# Tuning a nanobody against Thermotoga maritima glucokinase

The starting design is a 123-residue nanobody that sits across helices and a neighbouring loop of glucokinase from Thermotoga maritima. All structures and outcomes here are computed rather than measured, so real binding may differ.

Target sequence: MPKLKLIGVDLGGTTFSVGLVSEDGKILKKVTRDTLVENGKEDVIRRIAETILEVSDGEEAPYVGIGSPGSIDRENGIVRFSPNFPDWHNVPLTDELAKRTGKKVFLENDANAFVLGEKWFGAGRGHDHIVALTLGTGIGGGVVTHGYLLTGRDGIGAELGHVVVEPNGPMCNCGTRGCLEAVASATAIRRFLREGYKKYHSSLVYKLAGSPEKADAKHLFDAARQGDRFALMIRDRVVDALARAVAGYIHIFNPEIVIIGGGISRAGEILFGPLREKVVDYIMPSFVGTYEVVASPLVEDAGILGAASIIKERIGG

Starting nanobody: EVQLVESGGGLVQPGGSLRLSCAASGFTFRWYDMYWVRQAPGKGLEWVSEISIDSGETKYPDSVKGRFTISRDNAKNTLYLQMNSLRPEDTAVYYCAREYYDESSGEYTFDYRGQGTLVTVSS

The predicted pose of the binder on its target:
């Protein structure tokens, strides 16, 4: 029997991407479009459906997995609410896409899709107890325990980016202070660099970036590798925040593996070396040697692969 | 519940010295630039000193430069101000403050919470 191709849709507020994916996780074709939320939900749904059909033209791909930001009803394929789509209220996304494509469509939250992508295609393969974080504009998280996605009572569990790591620390967009997201996200790093310019304008970070407005995590870690003291100060704060959060996840979930993805994870050992060391400082001795902390191997493909993995999760394979 | 508790003030003659301390709790002290500010009787709040998180940069206004020295001990969550060659015009309530960035206004402000410590320089 021929192997079926998988279709993964990575839906974002600014762009969406559709990928044709082999059963072993190779992206065979990929198309990215502007989401154009301002044109209304019907236009967005139509354009996603058109792109699905474009990507799957001439292929046996009867299933679609879609990862979406926001609150979802995964059983009924409904997007209840998303800050990225202000006019979306209880949108029957999977039904609407099924009508337009003739395909069976599955929906999951984007952070949960990320941990599923790791389970099926990434560093989580062969593990039943996985914690995953994606360090991007925000911090998304997901948990697999006993081989199953942790969703909680209302389907909104595993908000790993919102554990408090700095009491009375930086304001988080969720309305609290000191969340992991407020310290260790790409947005948080950019904010620290903008705020720090008045006092630390001679830092190599700003020379590499050309201005404080352009300074980002890449410039931070490049400067840190060269021993820039301001860059190392911020890196140490990020590492400490991540270590405190990861130690908490280790204590709560007893995972086999902690997987860190997103753009910041490309920093390599300037981030992961100190992180692995610092985690040991925050865990009970009984947990030493029970876990690994690794970078996601999925990198820029994580969104599409996460979305495609929803299919494997729902139909077992 | 950010707490900043100042101590070390008192009465001293002109030319004398005092060392102020500030015990910090309720936040992660080592991640914040710290300040001393003062308020003389009948006057507004005046910046007195600033220190970076790694103690690598210290700053002073001309009115105290060369006489005052700010320092910090991140292991003890403590900020210090060594005040030498004190003058009557240094008489004020001294507060320690952490740097606070107000995201709604886009401005830095002084986040001071303690009662301060009174320094009186008088013959």
């Amino acid at each position: 029997m021929p192997k079926l191709k998988l279709i993964g849709v990575d839906l974002g507020g600014t762009t969406f991407s559709v990928g044709l994916v082999s059963e072993d996780g190779k992206i065979l074709k990929k198309v990215t479009r502007d989401t154009l939320v301002e044109n209304g939900k019907e236009d967005v749904i139509r354009r996603i459906a058109e792109t699905i059909l474009e990507v799957s033209d001439g292929e046996e791909a009867p299933y679609v997995g879609i990862g979406s930001p926001g609150s979802i009803d995964r059983e009924n394929g409904i997007v209840r609410f998303s800050p990225n789509f202000p006019d979306w209220h209880n949108v029957p996304l999977t039904d609407e896409l099924a009508k337009r494509t003739g395909k069976k469509v599955f929906l999951e939250n984007d952070a949960n899709a990320f941990v599923l992508g790791e389970k099926w295609f990434g560093a989580g393969r062969g593990h039943d107890h996985i914690v995953a974080l994606t360090l991007g504009t925000g911090i998304g998280g997901g948990v697999v325990t006993h081989g199953y996605l942790l969703t909680g009572r209302d389907g909104i569990g595993a908000e790993l980016g919102h554990v408090v790591v700095e009491p009375n620390g930086p304001m988080c967009n969720c309305g609290t202070r000191g969340c992991l997201e407020a310290v260790a996200s790409a947005t948080a790093i950019r904010r620290f660099l903008r705020e720090g310019y008045k006092k630390y304008h001679s830092s190599l970070v700003y020379k590499l970036a050309g201005s404080p407005e352009k300074a980002d995590a890449k410039h931070l870690f490049d400067a840190a590798r060269q021993g820039d003291r301001f860059a190392l100060m911020i890196r140490d704060r990020v590492v400490d925040a991540l270590a405190r959060a990861v130690a908490g996840y280790i204590h709560i979930f007893n995972p086999e593996i902690v997987i860190i993805g997103g753009g910041i994870s490309r920093a390599g050992e300037i981030l992961f070396g100190p992180l692995r060391e610092k985690v040991v400082d925050y865990i009970m001795p009984s947990f030493v040697g029970t876990y690994e902390v690794v970078a996601s191997p999925l990198v820029e493909d994580a969104g599409i692969l996460g979305a495609a993995s929803i299919i494997k999760e729902r139909i077992g394979g | 519940e950010v707490q900043l508790v100042e101590s070390g003030g008192g009465l001293v003659q002109p030319g004398g010295s005092l060392r102020l301390s500030c015990a910090a709790s309720g936040f992660t002290f080592r991640w914040y630039d710290m300040y001393w500010v003062r308020q003389a009787p009948g006057k507004g709040l005046e910046w007195v000193s600033e220190i970076s998180i790694d103690s690598g940069e210290t700053k002073y206004p001309d009115s105290v430069k060369g006489r005052f020295t700010i320092s910090r001990d991140n292991a003890k969550n403590t900020l210090y101000l060594q005040m030498n060659s004190l003058r009557p015009e240094d008489t004020a309530v001294y507060y320690c403050a952490r740097e606070y960035y107000d995201e709604s206004s886009g401005e830095y402000t002084f986040d001071y919470r303690g009662q301060g410590t009174l320094v009186t320089v008088s013959s």

Residues are numbered sequentially along each chain, not by an antibody scheme.

All three binding loops, CDR1 to CDR3, take part. The nanobody's Asp33, Glu50 and Glu99 surround target Lys199 with negative charge. In CDR1, Trp31 lies against a target helix, while in CDR2, Asp54 forms a salt bridge with target Arg229. The nanobody's Val2, Gly26 and Arg98 meet the target loop at Asn168.

## Ser55Glu, Glu57Tyr, Tyr100Asp and Tyr101Trp

Q: In CDR2, Ser55 has no steady partner and Glu57 grazes target Lys199. In CDR3, Tyr100 is unengaged and Tyr101 rests on target Glu195. What happens when all four change?

A: Predicted binding is slightly stronger, and this mutant becomes the running best. Tyr57 lies against target Lys199, Trp101 keeps the contact with target Glu195, and Glu55 finds no partner. Asp100 brushes target Arg177, which now also sits near the nanobody's like-charged Arg98. An aromatic ring along the lysine's hydrocarbon stem may help, but no mutation can be credited alone.

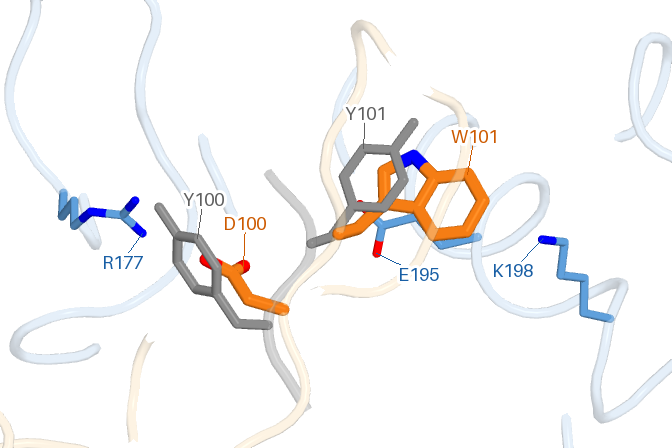
Tyr101Trp and Tyr100Asp, with old side chains in gray, new ones in orange, and target Arg177, Glu195 and Lys198 in blue. In every panel, a dashed line is a polar contact in that particular model; the text follows the consensus of the predictions, so the two can differ.

## Thr28Ile, Ile53Thr, Glu55Ser and Trp101Tyr

Q: Thr28 in CDR1 skims target Glu166 and Pro167, and Ile53 in CDR2 leans on target Met233. The unengaged Glu55 reverts to serine, and Trp101, beside target Glu195, to tyrosine. How does this set fare?

A: Computed binding goes up a little, so all four are kept. Ile28 settles against target Glu166 and Pro167, plausibly a better nonpolar fit, while positions 53 and 101 keep their partners. Nearby, Arg30 gains a salt bridge to target Asp240, though close to target Arg244, and Tyr32 hydrogen-bonds to target Arg237. CDR3 gives up contacts with target Lys198 and Lys199, a loss that a better-seated CDR1 may outweigh.

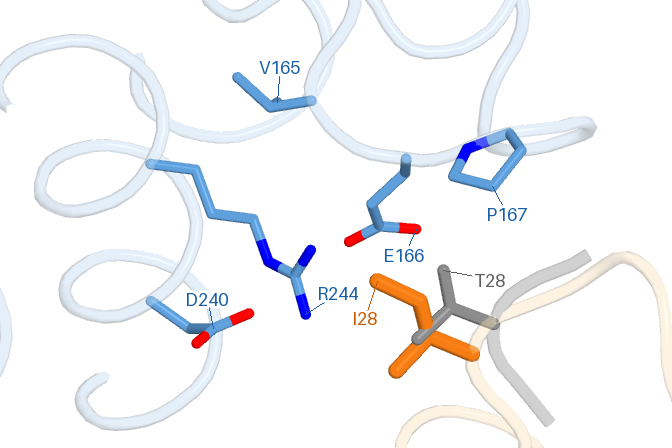
Thr28Ile beside target Val165, Glu166, Pro167, Asp240 and Arg244.

## Gly106Asp

Q: Gly106 in CDR3 makes no lasting contact with the target. What does aspartate do here?

A: Predicted binding is essentially unchanged, and the running best stands. Asp106 also lacks a steady partner, which probably explains why the added charge matters so little.

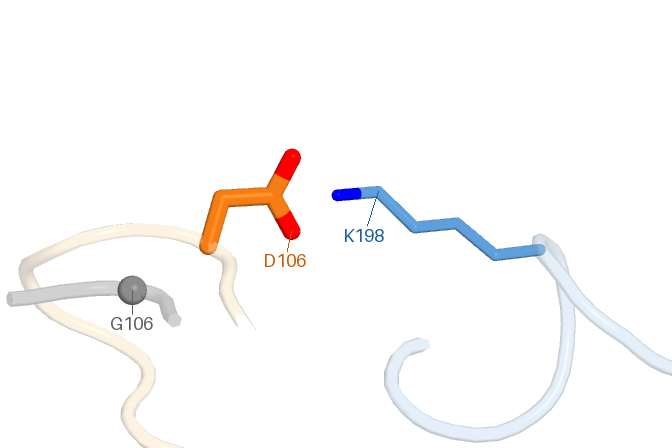
Gly106Asp, shown with target Lys198.

## Ile28Val, Thr53Leu and Lys59Glu

Q: Ile28 touches target Glu166 and Pro167, Thr53 meets target Met233, and Lys59 in CDR2 has no regular partner. What follows from replacing them together?

A: The combination is expected to hurt slightly and is set aside. Val28 still reaches target Glu166 but loses Pro167. Leu53 stays on target Met233, and Glu59 is unengaged. The shorter side chain at 28 is a plausible cause, though it is not tested alone.

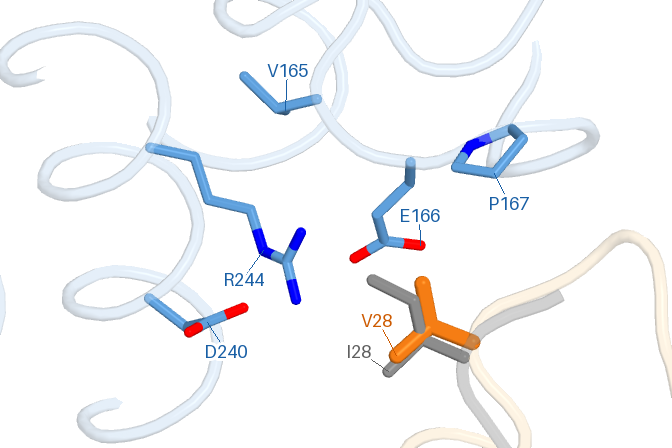
Ile28Val with target Val165, Glu166, Pro167, Asp240 and Arg244.

## Gly26Gln, Asp33Gln, Asp54Tyr and Arg98Thr

Q: Gly26 in CDR1 and Arg98 in CDR3 hydrogen-bond to target Asn168. Asp33 pairs with target Lys199, and Asp54 with target Arg229. How do neutral polar replacements compare?

A: Predicted binding is far weaker, and the mutant is dropped. The nanobody can no longer be placed reliably, so its new contacts cannot be read. Removing salt bridges while disturbing the loop contacts probably costs several anchors at once.

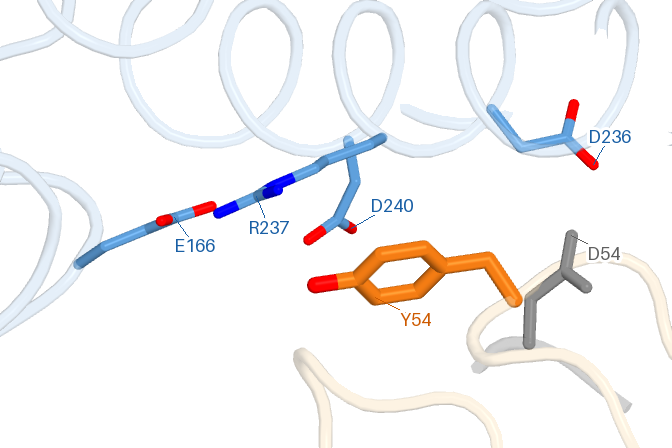
Asp54Tyr, with the previous binder overlaid on the new pose and target Glu166, Asp236, Arg237 and Asp240 drawn.

## Ile28Glu, Ser52Met and Arg98Thr

Q: Ile28 lies against target Glu166 and Pro167, and Ser52 in CDR2 against target Tyr200. Arg98 bonds to the backbone of target Asn168 but sits near positive target Arg177. What is the net effect of changing them?

A: Computed binding goes down, leaving the running best in place. Glu28 forms a salt bridge with target Arg244, Met52 touches target Lys199 and Tyr200, and the nanobody's Trp31 and Glu107 also gain contacts. However, position 28 leaves the target loop, Thr98 holds nothing, and Tyr32 loses its bond to target Arg237. The new contacts apparently fail to repay those losses.

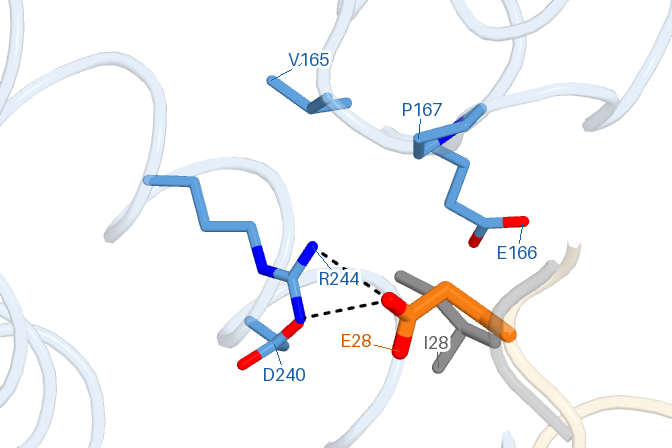
Ile28Glu among target Val165, Glu166, Pro167, Asp240 and Arg244.

## Thr53Leu, Lys59Glu, Asp100Glu and Tyr112His

Q: Thr53 rests on target Met233, Lys59 is unengaged, and Asp100 and Tyr112 in CDR3 only brush target Arg177. Which way does this mutant go?

A: It is expected to help slightly and becomes the running best. Leu53 stays against target Met233, while the other new residues make no steady contact. Leucine may suit the nonpolar methionine, but the contacts do not clearly explain the gain. Thr53Leu and Lys59Glu also accompanied Ile28Val, which adds to the suspicion that valine caused that earlier dip.

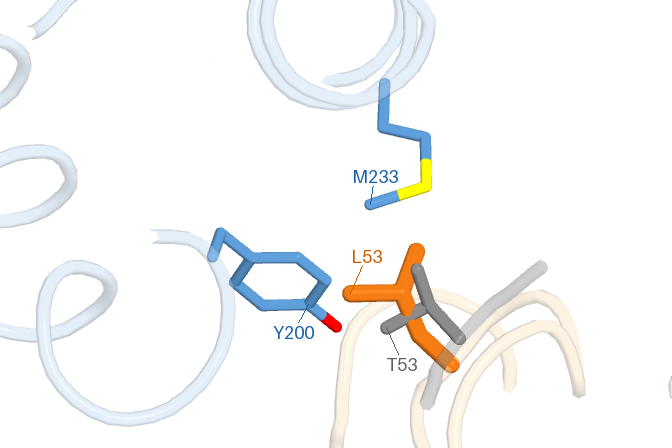
Thr53Leu next to target Tyr200 and Met233.

## Asp33Glu and Leu53Ile

Q: Asp33 in CDR1 forms a salt bridge with target Lys199 and a hydrogen bond with target Tyr200. Leu53 contacts target Met233. What comes of two conservative swaps?

A: Predicted binding is weaker, and neither is kept. Glu33 retains both interactions, but Ile53 only grazes target Met233. Glu50 loses its salt bridge to target Lys199, and Tyr32 its bond to target Arg237. The longer acid may nudge its neighbours out of position.

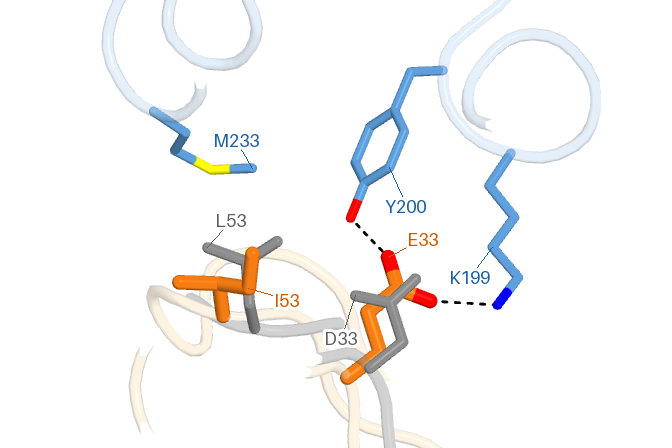
Asp33Glu and Leu53Ile with target Lys199, Tyr200 and Met233.

## Arg30His and Trp31Asn

Q: In CDR1, Arg30 pairs with target Asp240, near the target's positive Arg244 and Lys278. Trp31 spreads over target Asp236, Arg237 and Asp240. How do smaller residues perform?

A: Computed binding drops sharply, and the running best is retained. No dependable placement emerges for this mutant. Losing the broad tryptophan ring together with the salt bridge probably undermines CDR1's hold on the helix.

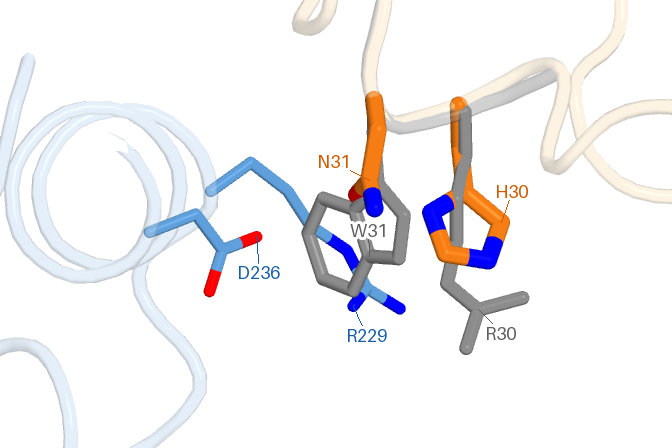
Trp31Asn and Arg30His, with the previous binder overlaid on the new pose and target Arg229 and Asp236 drawn.

## Leu53Ile and Tyr57Trp

Q: Leu53 sits on target Met233 and Tyr57 on target Lys199. What do different branching and a larger ring bring to CDR2?

A: Predicted binding stays about level, so neither is adopted. Ile53 keeps its partner, while Trp57 only skims target Lys199 and Arg229. New hydrogen bonds, from Trp31 to target Asp240 and from the Gly56 backbone to target Arg229, may offset the looser contact at 57.

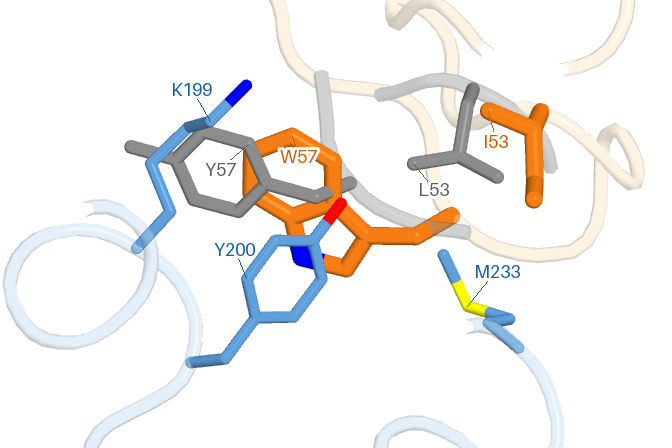
Leu53Ile and Tyr57Trp beside target Lys199, Tyr200 and Met233.

## Leu53Ile

Q: What happens when Leu53, against target Met233, becomes isoleucine with no other mutation?

A: Computed binding hardly moves, and leucine stays. Ile53 still meets target Met233, although Glu50 loses its salt bridge to target Lys199. This points to Asp33Glu as the likely problem in the earlier pair, and suggests that losing the Glu50 bridge does not by itself explain that result.

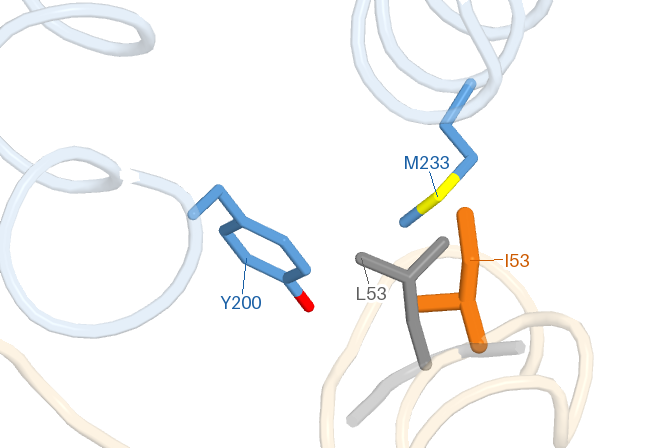
Leu53Ile with target Tyr200 and Met233.

## Leu53Met and Ser105Thr

Q: Leu53 touches target Met233, while Ser105 in CDR3 has no steady partner. How do methionine and threonine compare?

A: Predicted binding is a little stronger, and both join the running best. Met53 lies against target Met233, and Thr105 remains unengaged. Arg30 is also no longer close to the like-charged target Lys278. Flexible methionine may fit its neighbour more comfortably, but the two mutations are not tested separately.

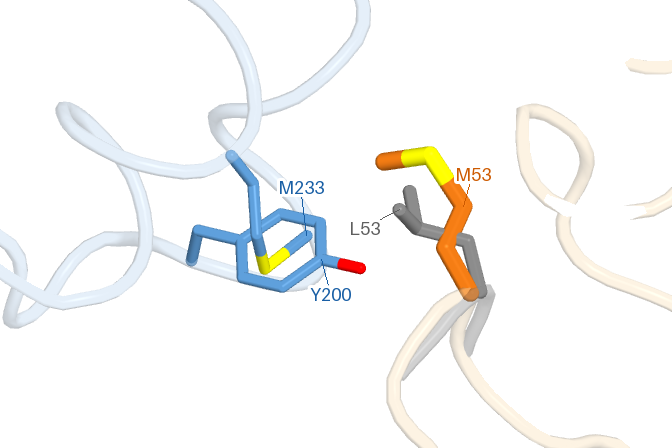
Leu53Met alongside target Tyr200 and Met233.

## Ser52Ile and Asp54Phe

Q: Ser52 meets target Tyr200, while Asp54 pairs with target Arg229 and touches target Met233. What does a more hydrophobic CDR2 do?

A: The change is expected to hurt badly and is discarded. The nanobody's position on the target becomes uncertain. Phenylalanine cannot replace the salt bridge, and isoleucine may crowd the space that serine fits. Either or both could be responsible.

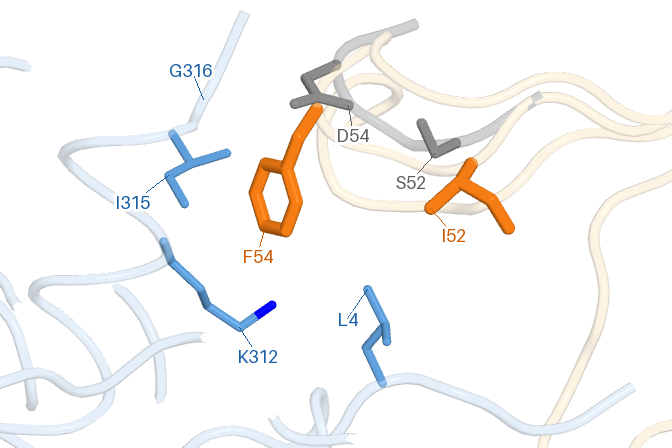
Asp54Phe and Ser52Ile, with the previous binder overlaid on the new pose and target Leu4, Lys312, Ile315 and Gly316 drawn.

## Arg30Tyr

Q: Arg30 forms a salt bridge with target Asp240 but lies near positive target Arg244. How does an uncharged ring fare there?

A: Computed binding goes down, so arginine stays. Tyr30 makes only glancing contact with both target residues. The attraction to the aspartate appears to be worth more than relief from the nearby positive charge.

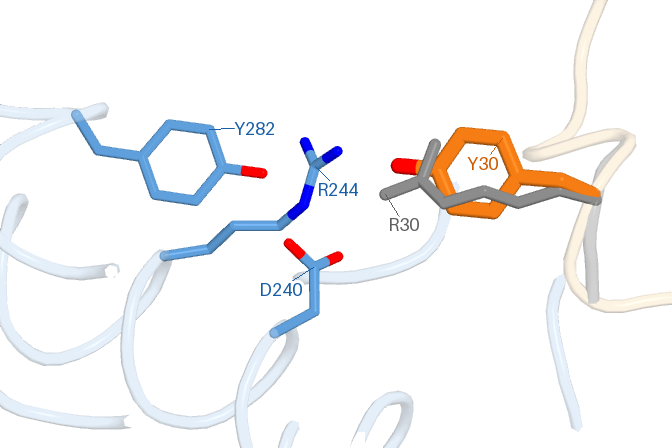
Arg30Tyr with target Asp240, Arg244 and Tyr282.

## The final design

The overall best is the mutant that adds Leu53Met and Ser105Thr. Relative to the start, it carries Thr28Ile, Ile53Met, Glu57Tyr, Lys59Glu, Tyr100Glu, Ser105Thr and Tyr112His. Small steps add up to far stronger predicted binding, though confidence in the modelled interface is only moderate. In this structure, Glu100 also forms a salt bridge with target Arg177.

Final sequence: EVQLVESGGGLVQPGGSLRLSCAASGFIFRWYDMYWVRQAPGKGLEWVSEISMDSGYTEYPDSVKGRFTISRDNAKNTLYLQMNSLRPEDTAVYYCAREEYDESTGEYTFDHRGQGTLVTVSS

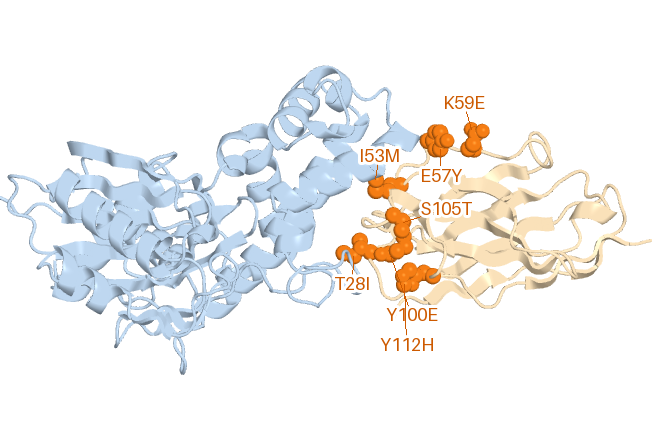
The whole final complex, with the target in pale blue, the binder in pale orange and side chains that differ from the start as orange spheres.

## What this target wants

The predictions favor complementary charges: acids at binder positions 33, 50 and 99 around target Lys199, aspartate at 54 facing target Arg229, and arginine at 30 facing target Asp240. At 33, the shorter aspartate seems preferable to glutamate.

Around those charges, they favor close surface contact: tryptophan at 31 on the helix, isoleucine at 28 against target Pro167, and tyrosine at 57 along target Lys199. Position 53 accepts several nonpolar side chains against target Met233, with methionine in the best design. That design also keeps a small serine at 52, and Gly26 and Arg98 bonded to target Asn168.

The predictions argue against replacing Arg30, and against making position 28 shorter or charged. The largest computed losses come from mutants that remove Trp31 or Asp54, always alongside other mutations, so both are best kept even though their individual contributions remain uncertain.